Biochemist: The target is a tail fiber protein from Enterobacterales: MTIYYSPATGGLYPDGEKYNSLPPDAVEITAELYSELINGQSAGKNITQNGSGLPYLSDPVIDHVADAAVMRSGLRAVADAEIAPLQDAVDLGIATDAETAALTEWKKYRVLLNRVDTSAAPEIEWPTQPGERAS

The starting minibinder is: SDEREFRRLMRLFLDALREKHPEEYAKYMAGKGSYDPEELAVLFYEFLKEEGIKVKEKDLMFFLRELLR

Predicted starting complex, target first:
């Protein structure tokens, strides 16, 4: 089995010699390196490139502030997705009491998210989503 | 296992990303610095919602850390 790596796509292509559609920059890597890369990636390491375009494992560079900003964006996406249909129901005048209460709770959550100071990472106390504290 | 479930979920997300957002897929595969990690986090949650996959807040935070490393 011949295994290829493409610096441009970042892709690993086992059995790539059987396909005519490899990226033009693909380079051959050993089975031992391929196994090391897959195992390391599963363990949370990054596959990066050296100066020759060959892949190697590295520890992630941890930027706690950047990570916190990403977390806030992902959690805000949850809040936005929950708020949108509830807000529509309120705007159309057909919201139930339960929907109106849920809208208020999700908006409170989103407000608390937007107040999170990501520069305090990693010591951040994230707000709890509506319904997460049940039982 | 949780690690196996995460890897399966990641593969499904990347397949969906390639199909629905090929420009963002290309940026993600080009490596760190080539994609907007906050935008990718939004796309990841939208994928979970479209697939009907419910995750607890702490699990979503874990997946986002692993996705963007």
């Amino acid at each position: 089995m011949t295994i290829y790596y493409s610096p441009a796509t970042g892709g690993l292509y086992p059995d790539g010699e059987k396909y005519n559609s490899l990226p033009p920059d693909a380079v051959e890597i050993t089975a031992e390196l391929y196994s090391e890369l897959i195992n390391g990636q599963s363990a949370g390491k990054n596959i990066t490139q050296n100066g020759s375009g060959l892949p190697y494992l590295s520890d992630p560079v941890i930027d706690h502030v950047a990570d916190a900003a990403v977390m806030r964006s992902g959690l805000r996406a949850v809040a936005d997705a929950e708020i949108a249909p509830l807000q529509d129901a309120v705007d159309l005048g057909i919201a139930t009491d339960a929907e109106t209460a849920a809208l208020t709770e999700w908006k409170k959550y989103r407000v608390l998210l937007n107040r999170v100071d990501t520069s305090a990472a990693p010591e951040i106390e994230w707000p709890t989503q509506p319904g997460e504290r049940a039982s | 296992s949780d690690e196996r479930e995460f890897r399966r979920l990641m593969r499904l997300f990347l397949d969906a990303l390639r199909e629905k957002h090929p420009e963002e897929y290309a940026k993600y595969m080009a490596g760190k610095g080539s994609y907007d990690p906050e935008e990718l986090a939004v796309l990841f949650y939208e994928f979970l919602k479209e697939e009907g996959i419910k995750v607890k807040e702490k699990d979503l935070m874990f997946f986002l850390r692993e996705l963007l490393r």

Every structure and outcome here comes from a prediction model, with no binding measured.

What verdict would you give the binder substitution K49E?

Structural biologist: Strongly unfavourable; predicted binding falls sharply. K49, on binder helix 3, just grazes the target's E82. Glutamate would put a negative charge beside another, and that repulsion may explain why no reliable bound arrangement emerges. The starting design remains our template.

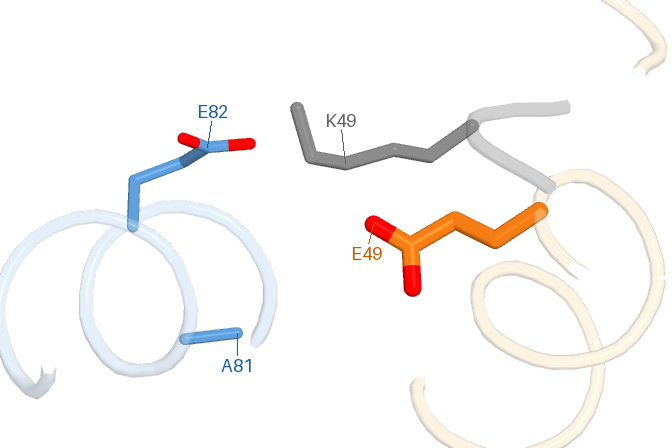
K49E near target A81 and E82, with the old side chain gray, the new one orange and target residues blue. Throughout, dashed lines are the polar contacts of just the one model drawn; the discussion ignores those that don't recur across predictions.

Biochemist: How would binding shift if the binder took on E38W?

Structural biologist: It is predicted to weaken. E38, on helix 3, rests against target A69, V70 and S73 and hydrogen bonds to that serine. With tryptophan, the binder cannot be placed with confidence. Perhaps the bulky double ring fits poorly against this stretch of target helix.

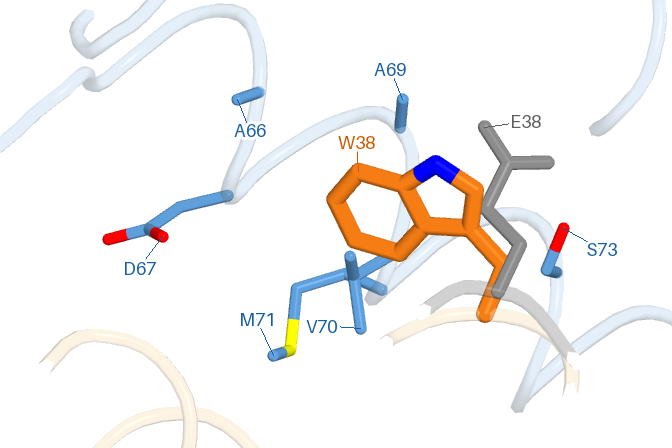
E38W laid onto the template's pose, near target A69, V70 and S73.

Biochemist: Tell me whether the E3L variant gains or loses affinity.

Structural biologist: It loses predicted affinity. E3, on helix 1, only brushes target A43, yet replacing its charge with a hydrophobic side chain leaves the docking uncertain. So faint a contact does not explain the loss.

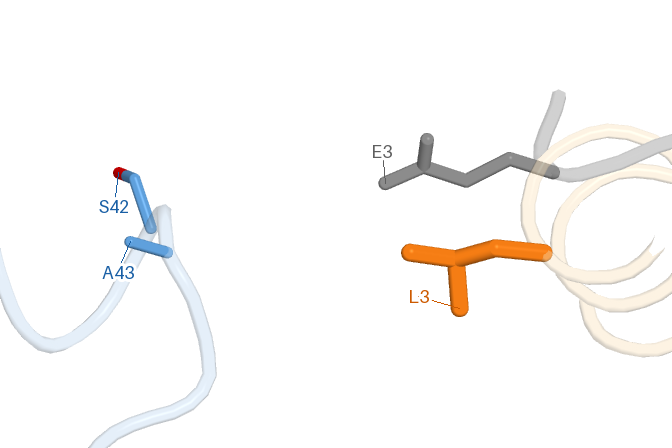
E3L near target S42 and A43.

Biochemist: What is your verdict on Y45L together with L60M?

Structural biologist: Unfavourable; modelled binding drops a long way. Y45, on helix 3, lies against target A77 and V78, while L60, on helix 4, skims target G74, L75 and V78. The new design has no dependable pose. Both substitutions reshape side chains facing a nonpolar patch, but their effects cannot be separated.

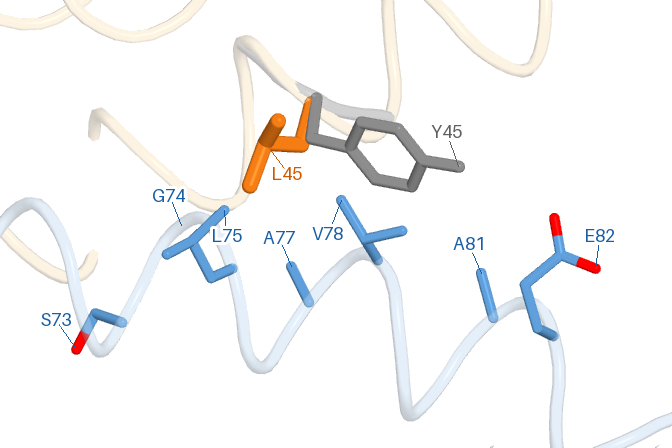
Y45L superimposed on the template's pose, near target A77, V78 and E82.

Biochemist: How would binding shift with E38S?

Structural biologist: It would be expected to weaken. Serine can hydrogen bond, but it may be too short to reproduce glutamate's contacts with target A69, V70 and S73. No convincing complex forms in the model, so that remains an inference.

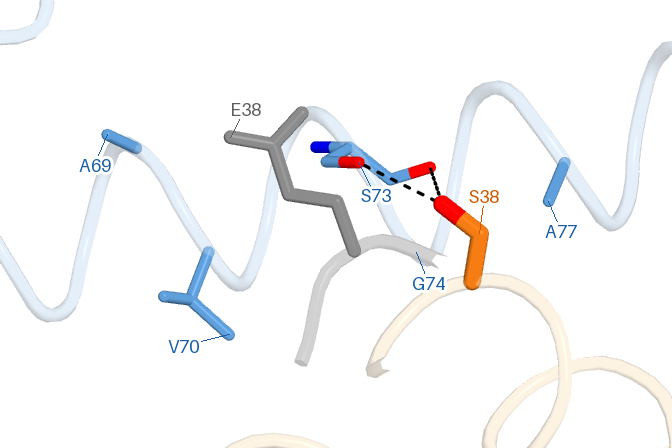
E38S near target A69, V70 and S73.

Biochemist: Does a design with R65F and L68F gain or lose affinity?

Structural biologist: Neither; computed affinity is about the same. On helix 4, F65 keeps arginine's contact with target M71 and adds target D67, while F68 meets target V70 as leucine does. Binder E38 also reaches target A77. The extra packing brings no clear benefit, so the starting design is still the template.

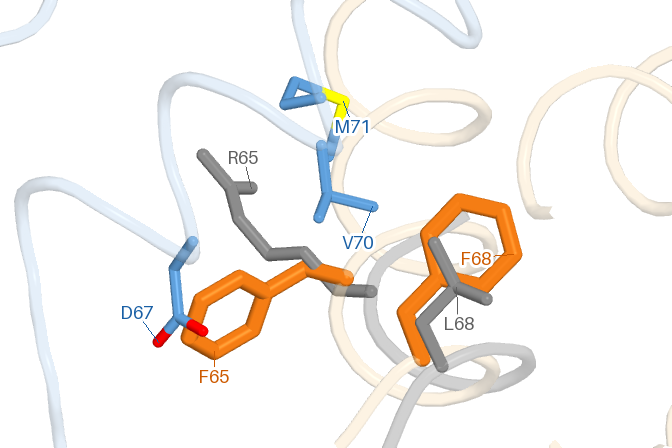
R65F and L68F near target D67, V70 and M71.

Biochemist: What verdict would you give F62R?

Structural biologist: Highly favourable; predicted binding rises greatly. Neither residue at this helix 4 position makes a lasting target contact, but the pose shifts. Binder E38 now packs against target A77, binder L60 against target L75, and binder L64 against target G74. Arginine may suit solvent better than phenylalanine and help the helices settle differently, though the contacts do not establish why. This becomes the template.

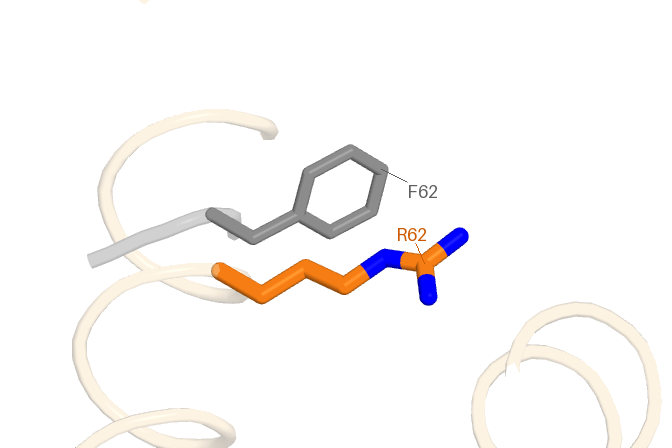
F62R, with no target residue close enough to be drawn.

Biochemist: How would binding shift if this template took on Y45A?

Structural biologist: It would probably not shift, by the prediction. In this template, Y45 touches target V78 and hydrogen bonds to target E82. Alanine instead meets target A77 as the binder moves. Binder K49 gains target A81, and binder E38 trades target A77 for A69 and V70, while binder A41 and L60 lose target G74 and V78, respectively. Gains may offset losses, and the template keeps tyrosine.

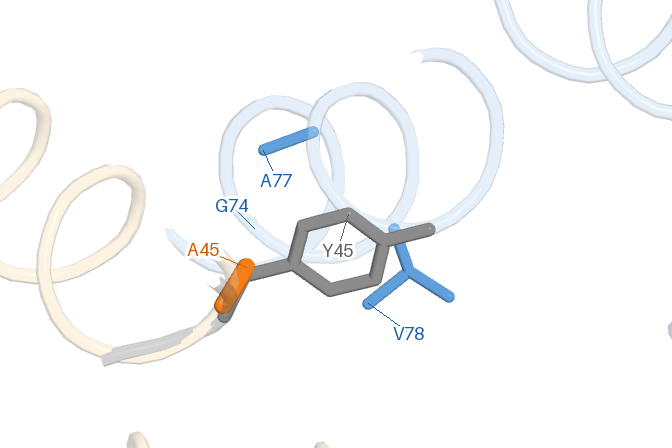
Y45A, with the old binder laid onto the new pose, near target G74, A77 and V78.

Biochemist: Tell me whether E57Q with L68S gains or loses affinity.

Structural biologist: It gains predicted affinity. Both sit on helix 4. Q57 keeps glutamate's hydrogen bonds to target Y109 and the backbone of target Q129, and adds one to the backbone of target P127. Unlike a carboxylate, its amide can donate to a backbone carbonyl. S68 retains leucine's contacts with target D67 and V70 and adds a hydrogen bond to that aspartate. Either substitution could be responsible, and both enter the template.

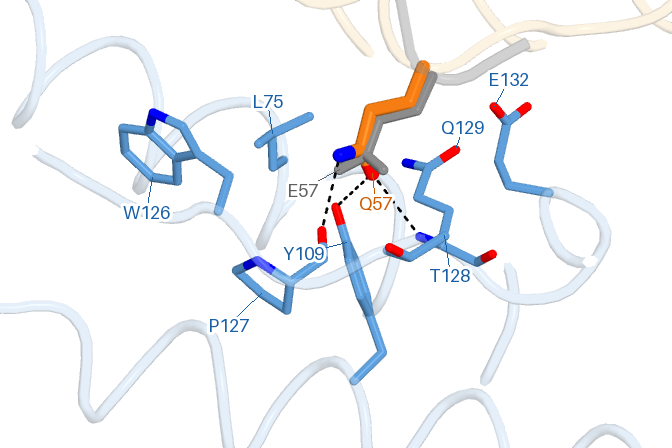
E57Q near target Y109, P127, Q129 and E132.

Biochemist: What is the verdict on A41S with Q57Y?

Structural biologist: Very unfavourable; computed binding goes far down, with no trustworthy pose. A41, on helix 3, sits against target G74, where a hydroxyl may lack room or a partner. Tyrosine at binder position 57 may be unable to reproduce glutamine's bonds to the target loop at P127 and Q129. The damage could come from either or both.

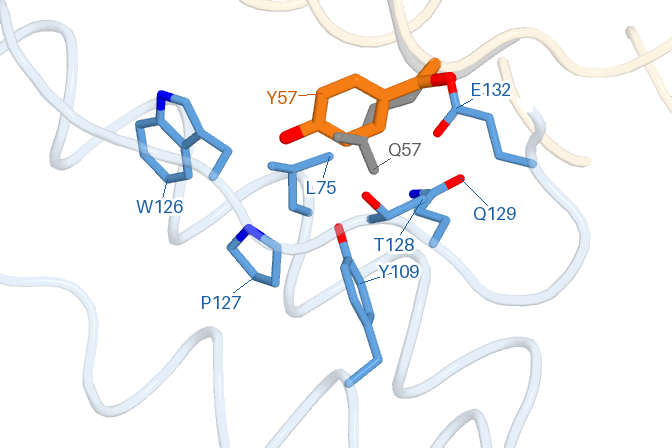
Q57Y near target Y109, P127, Q129 and E132.

Biochemist: How would binding shift with A41E alone?

Structural biologist: It is predicted to weaken severely. Target G74 has no side chain, which lets the binder's small A41 approach closely. With glutamate, the model finds no secure placement. A longer, charged group probably crowds the meeting of the helices and is costly to remove from water.

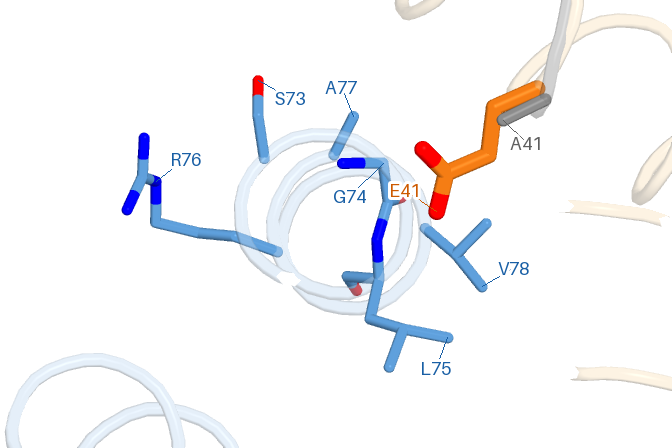
A41E laid onto the template's pose, near target S73, G74 and A77.

Biochemist: Does the E38F variant gain or lose affinity?

Structural biologist: Neither; modelled affinity holds about level. E38 hydrogen bonds to target S73 and touches A77, whereas phenylalanine lies across target V70, S73 and G74. Elsewhere, gains such as binder Y45 reaching target W106 accompany losses such as binder A41 leaving target G74. Nonpolar packing may compensate for lost hydrogen bonding in this template. E38 stays.

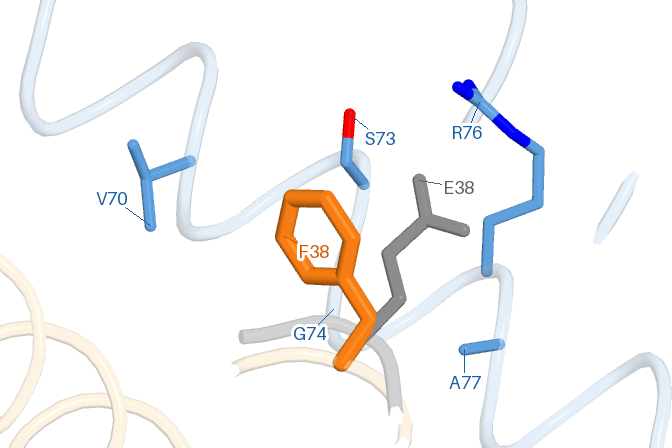
E38F near target V70, S73 and G74.

Biochemist: What verdict would you give L64M?

Structural biologist: Neutral; predicted binding is flat. L64, on helix 4, nestles against target M71, G74 and L75. Methionine covers target V70, M71 and G74, and binder E38 loses its hydrogen bond to target S73. A flexible hydrophobic side chain of similar size seems to serve about equally well, so leucine remains.

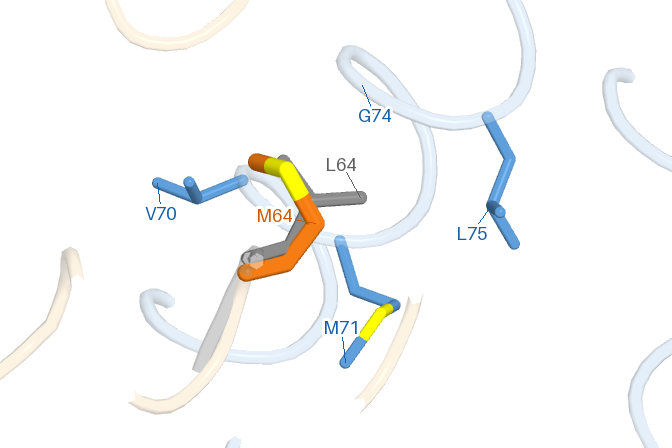
L64M near target V70, M71, G74 and L75.

Biochemist: How would binding shift if the binder took on V42F and S68E?

Structural biologist: It would be expected to weaken greatly. V42, on helix 3, contacts target A77, while the larger phenylalanine meets target A81 in a shifted pose. E68 still touches target D67 and V70, but replaces serine's hydrogen bond with a negative charge beside the aspartate. Binder L60 also loses target L75. Bulk and repulsion are both plausible causes, and this design isolates neither.

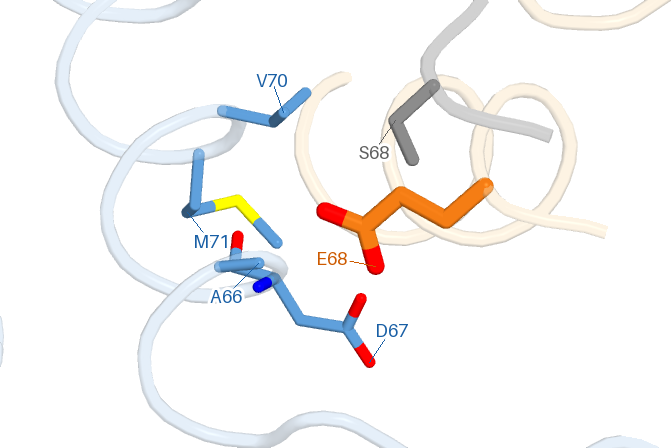
S68E near target D67 and V70.

Biochemist: Tell me whether E38Q with K54D gains or loses affinity.

Structural biologist: Neither; predicted affinity is essentially unchanged. Q38 still touches target S73, without glutamate's hydrogen bond or its contact with target A77. K54, in a binder loop, only glances off target G131, and aspartate makes no consistent contact. Binder V42 picks up target V78. These modest changes may balance, and neither substitution is kept.

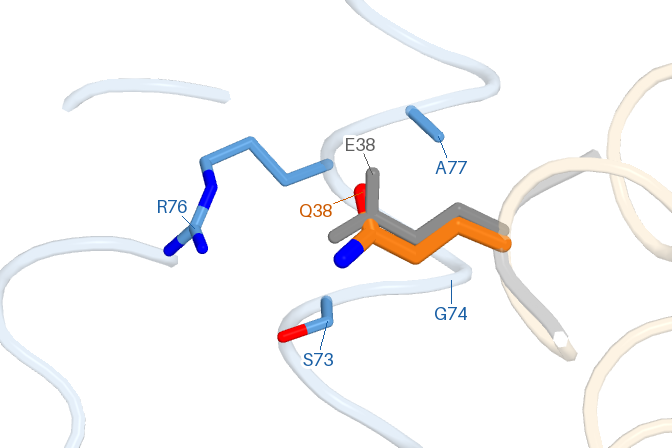
E38Q near target S73 and A77.

Biochemist: What is your verdict on D59W?

Structural biologist: Favourable; computed binding goes up. Neither aspartate nor tryptophan at this helix 4 position stays in touch with the target. Elsewhere, binder Y45 gains target W106 but loses its hydrogen bond to target E82, and the backbone of binder K56 bonds to target E132. Binder Q57 loses its bond to target Y109, binder M61 leaves target L75, and binder E46 approaches the like-charged target E82. These mixed changes do not clearly explain the gain. D59W joins the template.

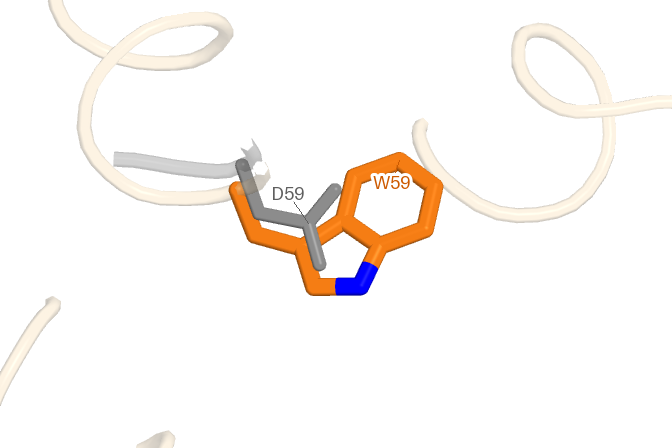
D59W, with no target residue near enough to be drawn.

Biochemist: Which design is best overall?

Structural biologist: The one carrying E57Q, D59W, F62R and L68S, which has a confidently modelled interface and is predicted to bind far better than the start: SDEREFRRLMRLFLDALREKHPEEYAKYMAGKGSYDPEELAVLFYEFLKEEGIKVKQKWLMRFLRELSR

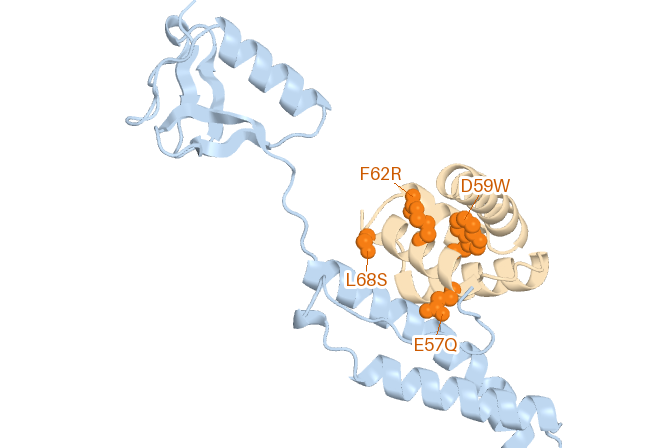
The whole final complex, with the target pale blue, the binder pale orange and the side chains from E57Q, D59W, F62R and L68S as orange spheres.

Biochemist: What does this target want from a binder?

Structural biologist: The predictions favour nonpolar packing from binder helices 3 and 4 along the target helix spanning M71 to E82. On helix 3, that means a small A41 against target G74, V42 against target A77, V78 and A81, and Y45 against target V78 and W106, although alanine at 45 is tolerated in a shifted pose. On helix 4, hydrophobic L60, M61 and L64 together cover target M71, L75, V78 and W126, with methionine also acceptable at 64.

Around that core, they favour matched polar groups: binder Q57 bonding to the target backbone at P127 and Q129, and binder K49 forming a salt bridge with target E82. Binder E38 bonds to target S73; phenylalanine, or glutamine alongside K54D, is tolerated there in a later template, while tryptophan and serine do worse in the starting one. Binder R62 and W59 help without steady target contact, and S68 is supported only in company with Q57.

The predictions argue against glutamate at binder positions 41 and 49, and leucine at 3. They also disfavour Y45L with L60M, A41S with Q57Y, and V42F with S68E, though only as pairs.